Biochemist: What is the target, and where is its site?

Structural biologist: It is an ArnR1-like winged helix-turn-helix domain-containing protein from Nitrososphaera viennensis. The site is a largely hydrophobic helical surface beside an acidic loop. The structures and binding outcomes we discuss are all computed, not measured.

Biochemist: The target sequence is: MLMKSFDPDIRVLCRLAEAFSNAISLKKTHLHLASRLRWDLFNKYIEWLCANNYVLTDGNTYCLTSSGKEMFAKCLEFNVYLYGQRRT

The starting 89-residue minibinder is: MKLLKKVFKFQKKLRKKFKKLKKLVKKKGVSKEEIRREMFRIFLFFFRFKQKVKKLGGNSSDYEEAQKMIQAAFKKFQEIVEEFLRRNS

Backbone model:
């Protein structure tokens, strides 16, 4: 229940999406640095991602599920839409 | 038929979310960022429901009808977002 009430920021998710685009799996510290969040808030994002089956972990490294890949791809697309990252 | 029943429940919840979003756009003291966050909440609501419909499946006619209904609702959402972005450009 706590994980379903969590309200993620799309821009944080996009930073994580970009980190995952560079590797199949990542260490927690790499994701933390990419997120630019304080540790406590970052852990809430990780808990939310795992609880929703977007991310899997063996305790050491983190990787995307197919659902996570689609969610992150859609977040990147929607972020461009919301914030107008267009140019001519 | 149980798939289309879930789509009707989804549409009912969605109408409430659209009402909330429209009120938020008009509310005094609300930042553009707060409105964008609400738009993303609705976006995630669509994404999660599309995933749920994918897993439930059903006969191909119910699935096709559900996809059409979801797409129509998403187009209405996009119209609301486009209007906000146009007015706040």
């Amino acid at each position: 229940m706590l994980m379903k009430s969590f309200d993620p920021d799309i821009r944080v998710l996009c930073r994580l999406a970009e980190a995952f685009s560079n590797a199949i799996s990542l260490k927690k510290t790499h994701l933390h640095l990419a997120s630019r969040l304080r540790w406590d808030l970052f852990n809430k994002y990780i808990e939310w991602l795992c609880a929703n089956n977007y991310v899997l972990t063996d305790g050491n490294t983190y990787c995307l599920t197919s659902s996570g890949k689609e969610m992150f791809a859609k977040c990147l697309e929607f972020n461009v839409y919301l914030y107008g990252q267009r140019r001519t | 038929m149980k798939l289309l029943k879930k789509v009707f429940k989804f549409q009912k919840k969605l109408r409430k979310k659209f009402k909330k979003l429209k009120k938020l756009v008009k509310k005094k003291g609300v930042s553009k960022e707060e409105i964008r966050r609400e738009m993303f909440r609705i976006f995630l609501f669509f994404f999660r429901f599309k995933q749920k419909v994918k897993k439930l499946g059903g006969n191909s006619s119910d699935y096709e009808e559900a996809q059409k209904m979801i797409q129509a609702a998403f187009k209405k959402f996009q119209e609301i977002v486009e209007e906000f972005l146009r007015r706040n450009s």

Each trial makes substitutions in the template, meaning the best binder so far. Is p.Met39Ala with p.Lys55Gln an upgrade?

Structural biologist: Yes, a predicted upgrade, and it becomes the template. On binder helix 2, Met39 rests against target Leu82, whereas alanine only grazes Leu82 and Phe78. Position 55 makes no lasting contact either way. Less bulk may help the helix settle, but the contacts don't explain the gain.

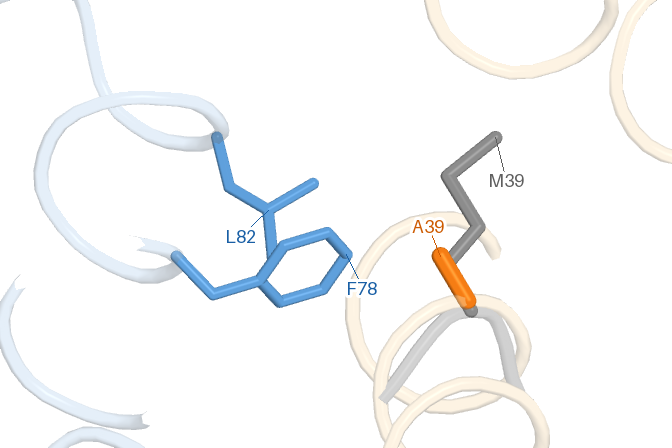
Binder p.Met39Ala beside target Phe78 and Leu82, with the old side chain gray, the new orange and target residues blue. Here and below, any dashes link polar atoms that lie close in one sampled model; some don't hold up in repeat predictions, and the text doesn't count them.

Biochemist: I'm tempted to drop p.Arg36Leu with p.Arg37Lys and p.Arg48Asp. Would I miss a better binder?

Structural biologist: No, predicted binding declines sharply. Leu36 cannot make arginine's hydrogen bond to the target's Leu82 backbone. Lys37 keeps the charge but loses the salt bridges to target Asp7 and Asp9, perhaps because it is shorter. Asp48 gives up only glancing contacts.

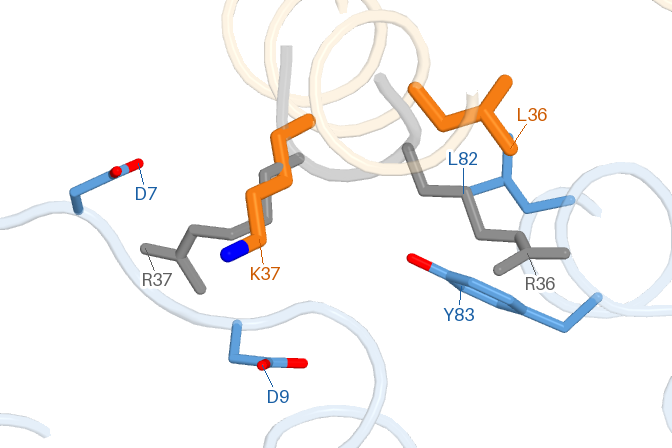
Binder p.Arg36Leu and p.Arg37Lys with target Asp7, Asp9, Leu82 and Tyr83.

Biochemist: Are p.Glu33Asp, p.Arg36Ser and p.Leu44Ile tolerated together?

Structural biologist: No, much predicted affinity is lost. Asp33 still pairs with target Arg11 but leaves Tyr83. Ser36 hydrogen-bonds to that tyrosine but loses target Leu82. Ile44 retains target Trp48 without leucine's contact with Pro8. Reduced reach is a plausible common cause.

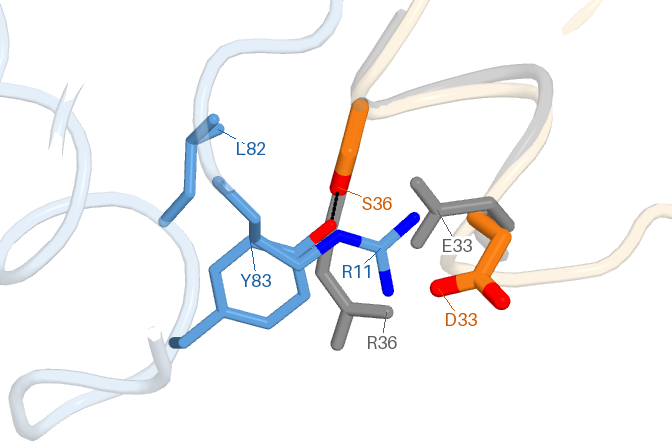
Binder p.Arg36Ser and p.Glu33Asp with target Arg11, Leu82 and Tyr83.

Biochemist: Do p.Lys20Glu, p.Arg36Lys and p.Arg37Glu improve on the template?

Structural biologist: No, they are a large predicted downgrade. Position 20, on helix 1, stays off the target, and Lys36 preserves arginine's contacts. Glu37 finds target Arg11, but forfeits the aspartate salt bridges and puts negative charge near target Asp9. That repulsion is a likely contributor.

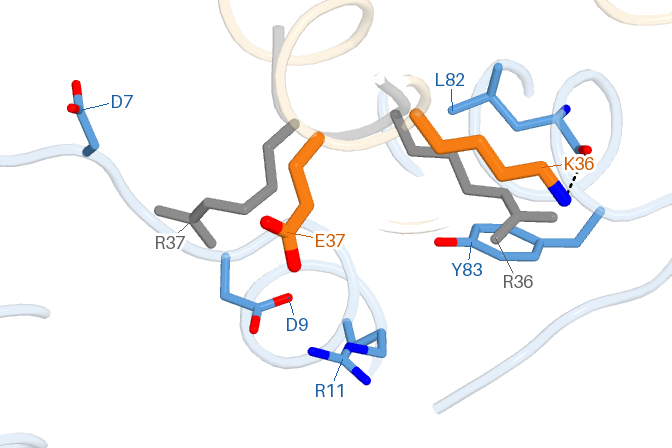
Binder p.Arg36Lys and p.Arg37Glu with target Asp7, Asp9, Arg11, Leu82 and Tyr83.

Biochemist: Would skipping p.Arg36Lys with p.Phe77His cost me a better binder?

Structural biologist: No, modelled binding declines. Lys36 again keeps its contacts. On helix 3, His77 still meets target Phe78, though a polar ring may suit it less than phenylalanine does. Binder Lys50 gains a salt bridge to target Glu70, while binder Glu82 loses its hydrogen bond to target Tyr81.

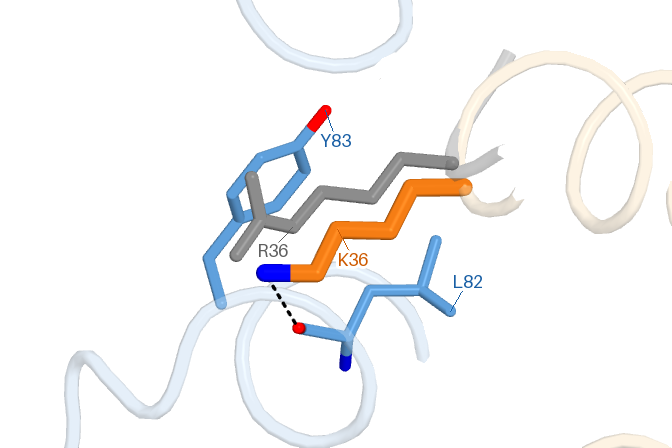
Binder p.Arg36Lys with target Leu82 and Tyr83.

Biochemist: Does affinity hold up with p.Arg36Lys and p.Gln51Thr?

Structural biologist: No, it is predicted to fall. Here Lys36 lies against target Leu82 and Tyr83 without the backbone hydrogen bond, and binder Phe40 slips off target Pro8. Thr51, like glutamine, only brushes target Ser67. Those small losses may add up.

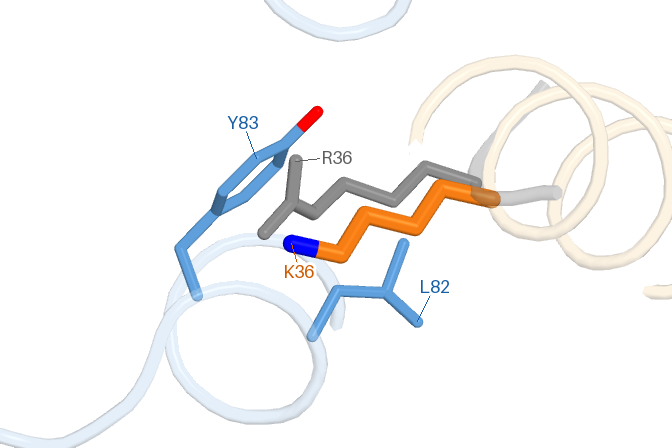
Binder p.Arg36Lys beside target Leu82 and Tyr83.

Biochemist: Is the combination of p.Glu33Phe, p.Lys54His and p.Leu85Ile an upgrade?

Structural biologist: No, the prediction is a steep downgrade. Phe33 cannot reproduce glutamate's salt bridge to target Arg11 or hydrogen bond to Tyr83. His54, usually uncharged, loses the bridge to target Glu70. Ile85 keeps target Tyr81 but not Leu82, and binder Phe40 again leaves target Pro8.

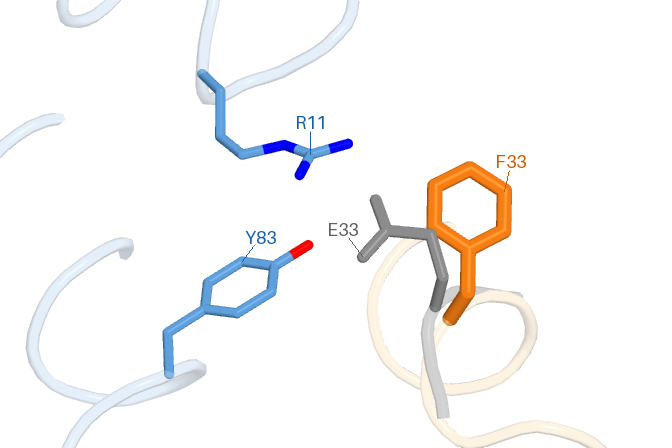
Binder p.Glu33Phe with target Arg11 and Tyr83.

Biochemist: Suppose I drop p.Arg36Lys with p.Arg41Lys and p.Arg48Val. Do I miss anything?

Structural biologist: No, expected binding declines. Lys36 retains its contacts, Lys41 still pairs with target Asp7, and Val48 is as marginal as the arginine was. The visible losses lie elsewhere: binder Phe40 from target Pro8, and binder Lys54 from target Glu70. The cause is unclear.

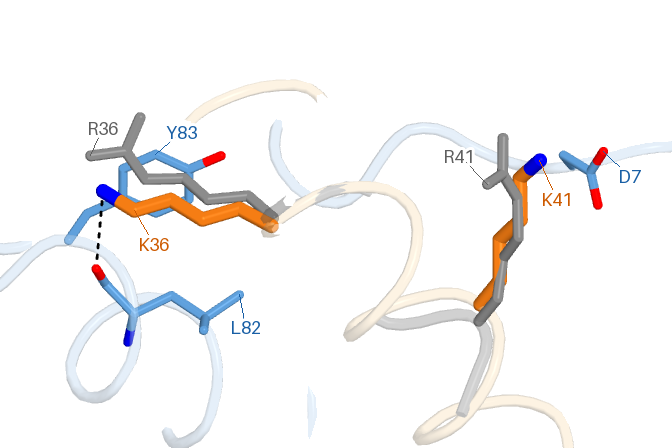
Binder p.Arg36Lys and p.Arg41Lys with target Asp7, Leu82 and Tyr83.

Biochemist: Are p.Arg37Tyr and p.Phe43Val tolerated?

Structural biologist: No, predicted affinity drops heavily, and the binder's placement is too uncertain to read new contacts. In the template, Arg37 pairs with the target's acidic loop and Phe43 covers target Lys74 and Phe78. Removing both a charge and a large ring probably takes away too much.

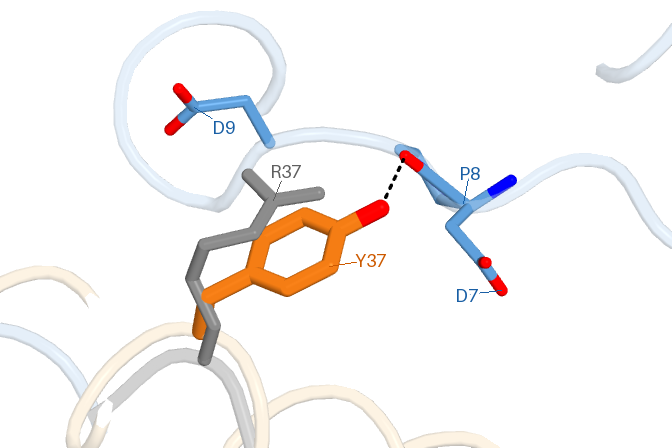
Binder p.Arg37Tyr with target Asp7, Pro8 and Asp9.

Biochemist: Do p.Glu33Thr, p.Gln51Glu and p.Glu82Gln make an upgrade?

Structural biologist: No, a computed downgrade. Short, neutral Thr33 loses target Arg11 and Tyr83. Gln82 stays against target Tyr81 without glutamate's hydrogen bond, and position 51 still just skims target Ser67. The lost polar contacts may be responsible.

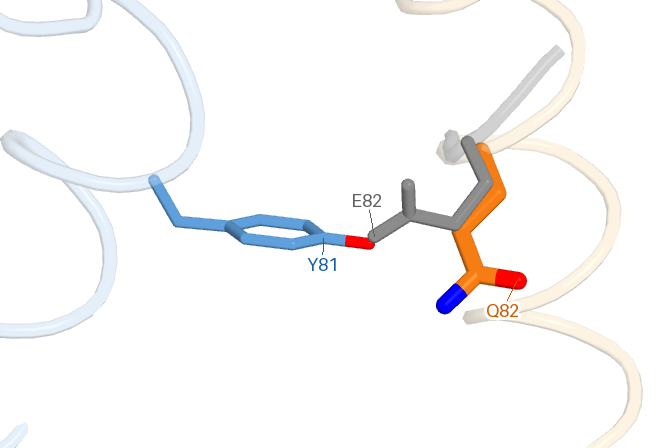
Binder p.Glu82Gln with target Tyr81.

Biochemist: Would leaving out p.Phe40Trp with p.Leu85Trp and p.Ser89Trp mean missing a better binder?

Structural biologist: No, predicted binding declines greatly. Phe40 nestles among target Pro8, Ile10, Leu13, Cys75 and Phe78. Tryptophan keeps most of these, exchanging packing on Pro8 for a hydrogen bond to its backbone. Trp85 loses target Tyr81, as does binder Glu82's hydrogen bond, and Trp89, at the binder's tip, hardly reaches target Arg86. The extra bulk may spoil the fit.

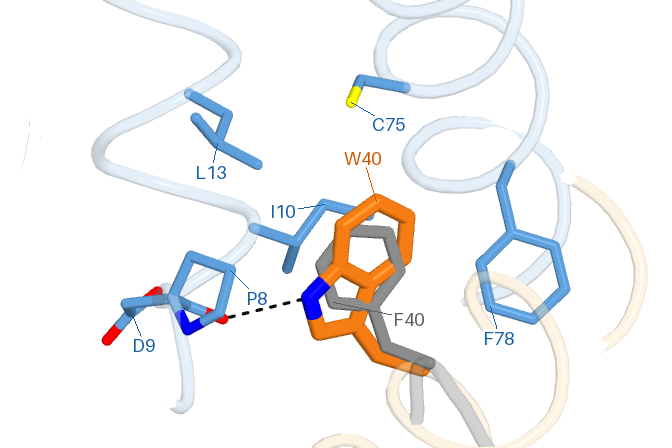
Binder p.Phe40Trp with target Pro8, Ile10, Leu13, Cys75 and Phe78.

Biochemist: Are p.Arg36Lys, p.Gln78Met and p.Glu82Gly tolerated without loss of affinity?

Structural biologist: Yes, predicted affinity even improves, and all three enter the template. Lys36 keeps arginine's contacts. On helix 3, Gln78 only grazes target Tyr81, whereas Met78 lies against both Tyr81 and Phe78. Binder Met78 and Gly82 each hydrogen-bond to Tyr81 through their backbone. Flexible, hydrophobic methionine plausibly suits those rings, though no substitution is isolated here.

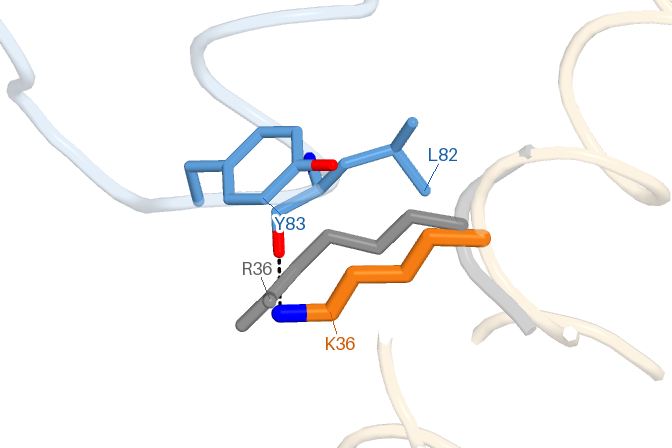
Binder p.Arg36Lys next to target Leu82 and Tyr83.

Biochemist: Is p.Leu44Trp with p.Phe47Val and p.Leu85Phe an upgrade on that?

Structural biologist: No, it is a major predicted downgrade, with no dependable binding arrangement. In the template, Leu44 fits against target Pro8 and Trp48, Phe47 spans target Tyr54, Glu70, Met71 and Lys74, and Leu85 meets target Tyr81. Crowding by the new rings is possible, but the blame can't be assigned.

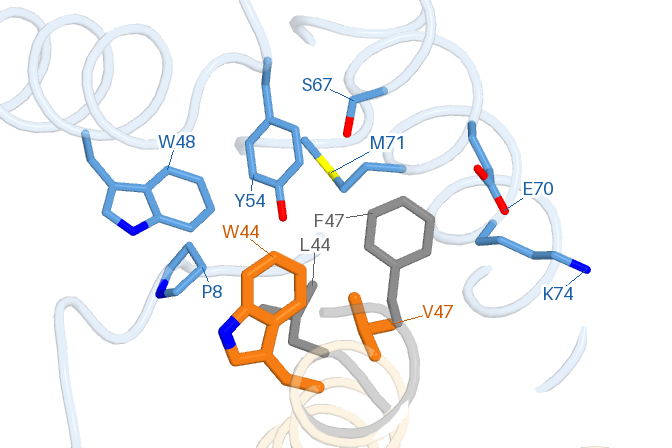
Binder p.Phe47Val and p.Leu44Trp with target Pro8, Trp48, Tyr54, Glu70, Met71 and Lys74.

Biochemist: Can I drop p.Ala39Asp with p.Leu85Gln without missing a better binder?

Structural biologist: Yes, modelled binding declines. Asp39 makes more contact than alanine, but presses a charge against hydrophobic target Phe78 and Leu82, which probably costs hydration energy. Gln85 leaves target Tyr81 for Leu82, hydrogen-bonding to its backbone.

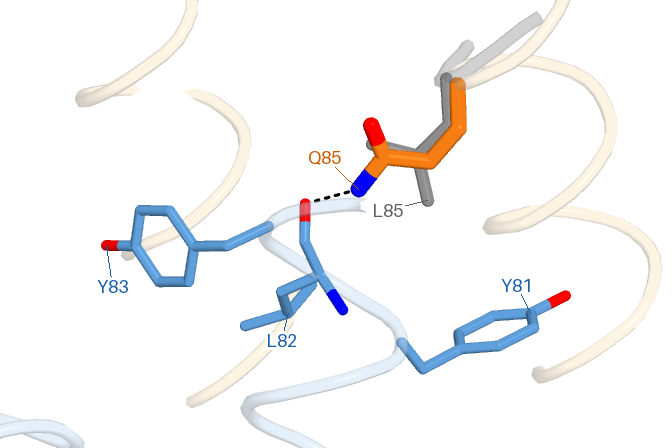
Binder p.Leu85Gln with target Tyr81, Leu82 and Tyr83.

Biochemist: Does affinity survive p.Phe40Leu, p.Phe47Tyr and p.Phe77Ser?

Structural biologist: No, the predicted loss is large, and the binder has no reliable placement. Leu40 and Ser77 remove rings that both touch target Phe78, while Tyr47 adds a hydroxyl to the ring beside target Met71. Thinning the hydrophobic core of the interface is a reasonable explanation.

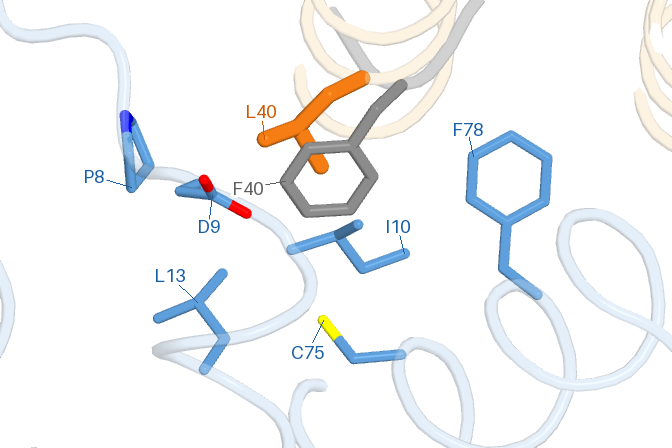
Binder p.Phe40Leu with target Pro8, Ile10, Leu13, Cys75 and Phe78.

Biochemist: Do p.Lys36Arg and p.Phe40Pro upgrade the template?

Structural biologist: No, they are a severe computed downgrade. Arg36 keeps the hydrogen bond to target Leu82. Pro40 touches target Ile10, Phe78 and Leu82 but loses Pro8, Leu13 and Cys75, and proline tends to distort helices. Binder Leu44 and Arg48 pick up target Leu13 and Trp48, respectively, while binder Glu33 loses target Arg11 and Tyr83.

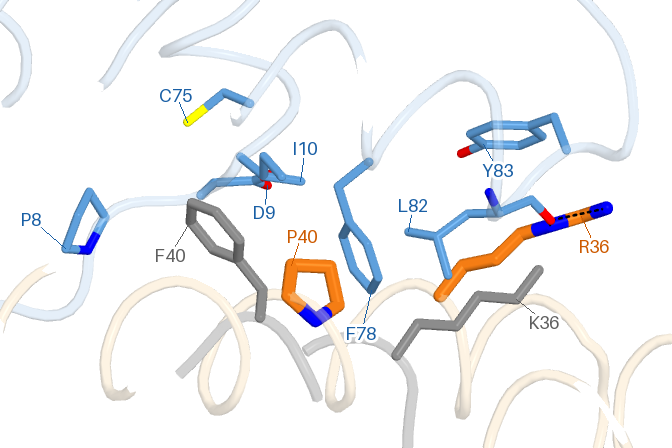
Binder p.Phe40Pro and p.Lys36Arg with target Pro8, Ile10, Cys75, Phe78, Leu82 and Tyr83.

Biochemist: I'm tempted to drop p.Val25Ile with p.Phe47Val and p.Arg48Met. Would I miss a better binder?

Structural biologist: Yes, keep them; predicted binding improves, and this becomes the template. Position 25 stays off the target. Val47 holds target Met71 and Lys74 but releases Tyr54 and Glu70. Met48 trades arginine's hydrogen bond to target Asn52 for packing against Trp48, Asn52 and Tyr54, so it may compensate for the smaller valine. Binder Gln51 gains a hydrogen bond to the target's Ser67 backbone. The gain comes despite binder Arg37 and Lys54 losing their salt bridges to target Asp7 and Glu70.

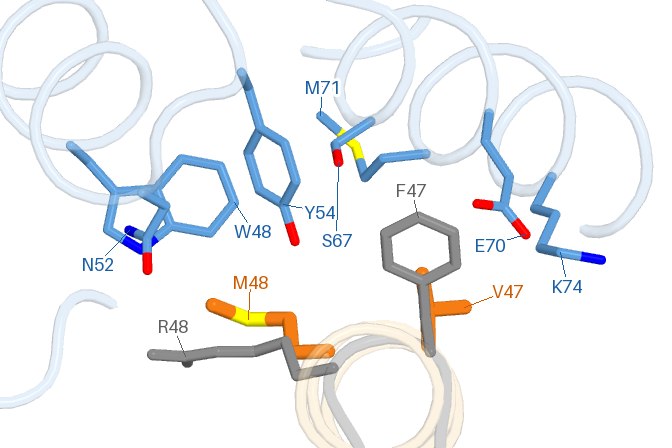
Binder p.Phe47Val and p.Arg48Met with target Trp48, Asn52, Tyr54, Glu70, Met71 and Lys74.

Biochemist: Are p.Glu33Gln, p.Lys36Arg and p.Arg41Tyr tolerated?

Structural biologist: No, some expected affinity is lost. Gln33 hydrogen-bonds to target Tyr83 but no longer lies against it, and Arg36 matches lysine's contacts. Tyr41 abandons the salt bridge to target Asp7 and touches target Met3, as binder Leu44 now does. Losing that charge pair may matter most.

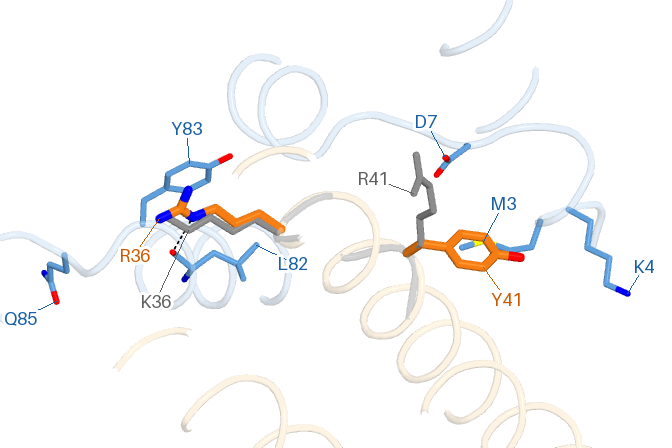
Binder p.Lys36Arg and p.Arg41Tyr with target Met3, Asp7, Leu82 and Tyr83.

Biochemist: Which design is best overall?

Structural biologist: The template carrying p.Val25Ile, p.Arg36Lys, p.Met39Ala, p.Phe47Val, p.Arg48Met, p.Lys55Gln, p.Gln78Met and p.Glu82Gly. It is predicted to bind far better than the start, with a confidently modelled interface.

Its sequence is: MKLLKKVFKFQKKLRKKFKKLKKLIKKKGVSKEEIKREAFRIFLFFVMFKQKVKQLGGNSSDYEEAQKMIQAAFKKFMEIVGEFLRRNS

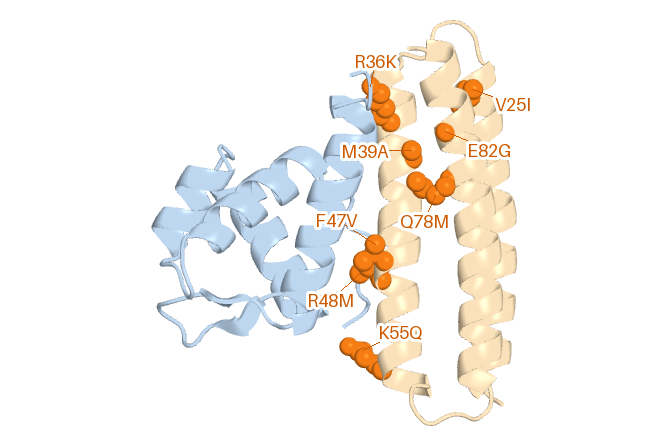
The final complex, with the target pale blue, the binder pale orange and side chains that differ from the start as orange spheres.

Biochemist: So what does this target want from a binder?

Structural biologist: The predictions favor a hydrophobic center with polar edges, though grouped substitutions leave individual credit uncertain. On binder helix 2, they favor Phe40 against target Ile10, Leu13, Cys75 and Phe78, flanked by Phe43 and Leu44, with small Ala39 nearby. Val47 works alongside Met48, which covers target Trp48 and Tyr54. On helix 3, hydrophobic Phe77, Met78, Val81 and Leu85 cover the target's Phe78 and Tyr81.

At the edges, they favor binder Glu33 for target Tyr83, a long hydrogen-bond donor such as Lys36 for the target's Leu82 backbone, positive Arg41 for target Asp7, and Gln51 for target Tyr54, Ser67 and Glu70. Binder Arg37 is worth keeping, since every design replacing it fares far worse, although the final model shows no firm contact for it.

They argue against replacing binder Phe40, placing acids at binder positions 37 or 39, shortening position 33, and putting large rings at 44 or 85.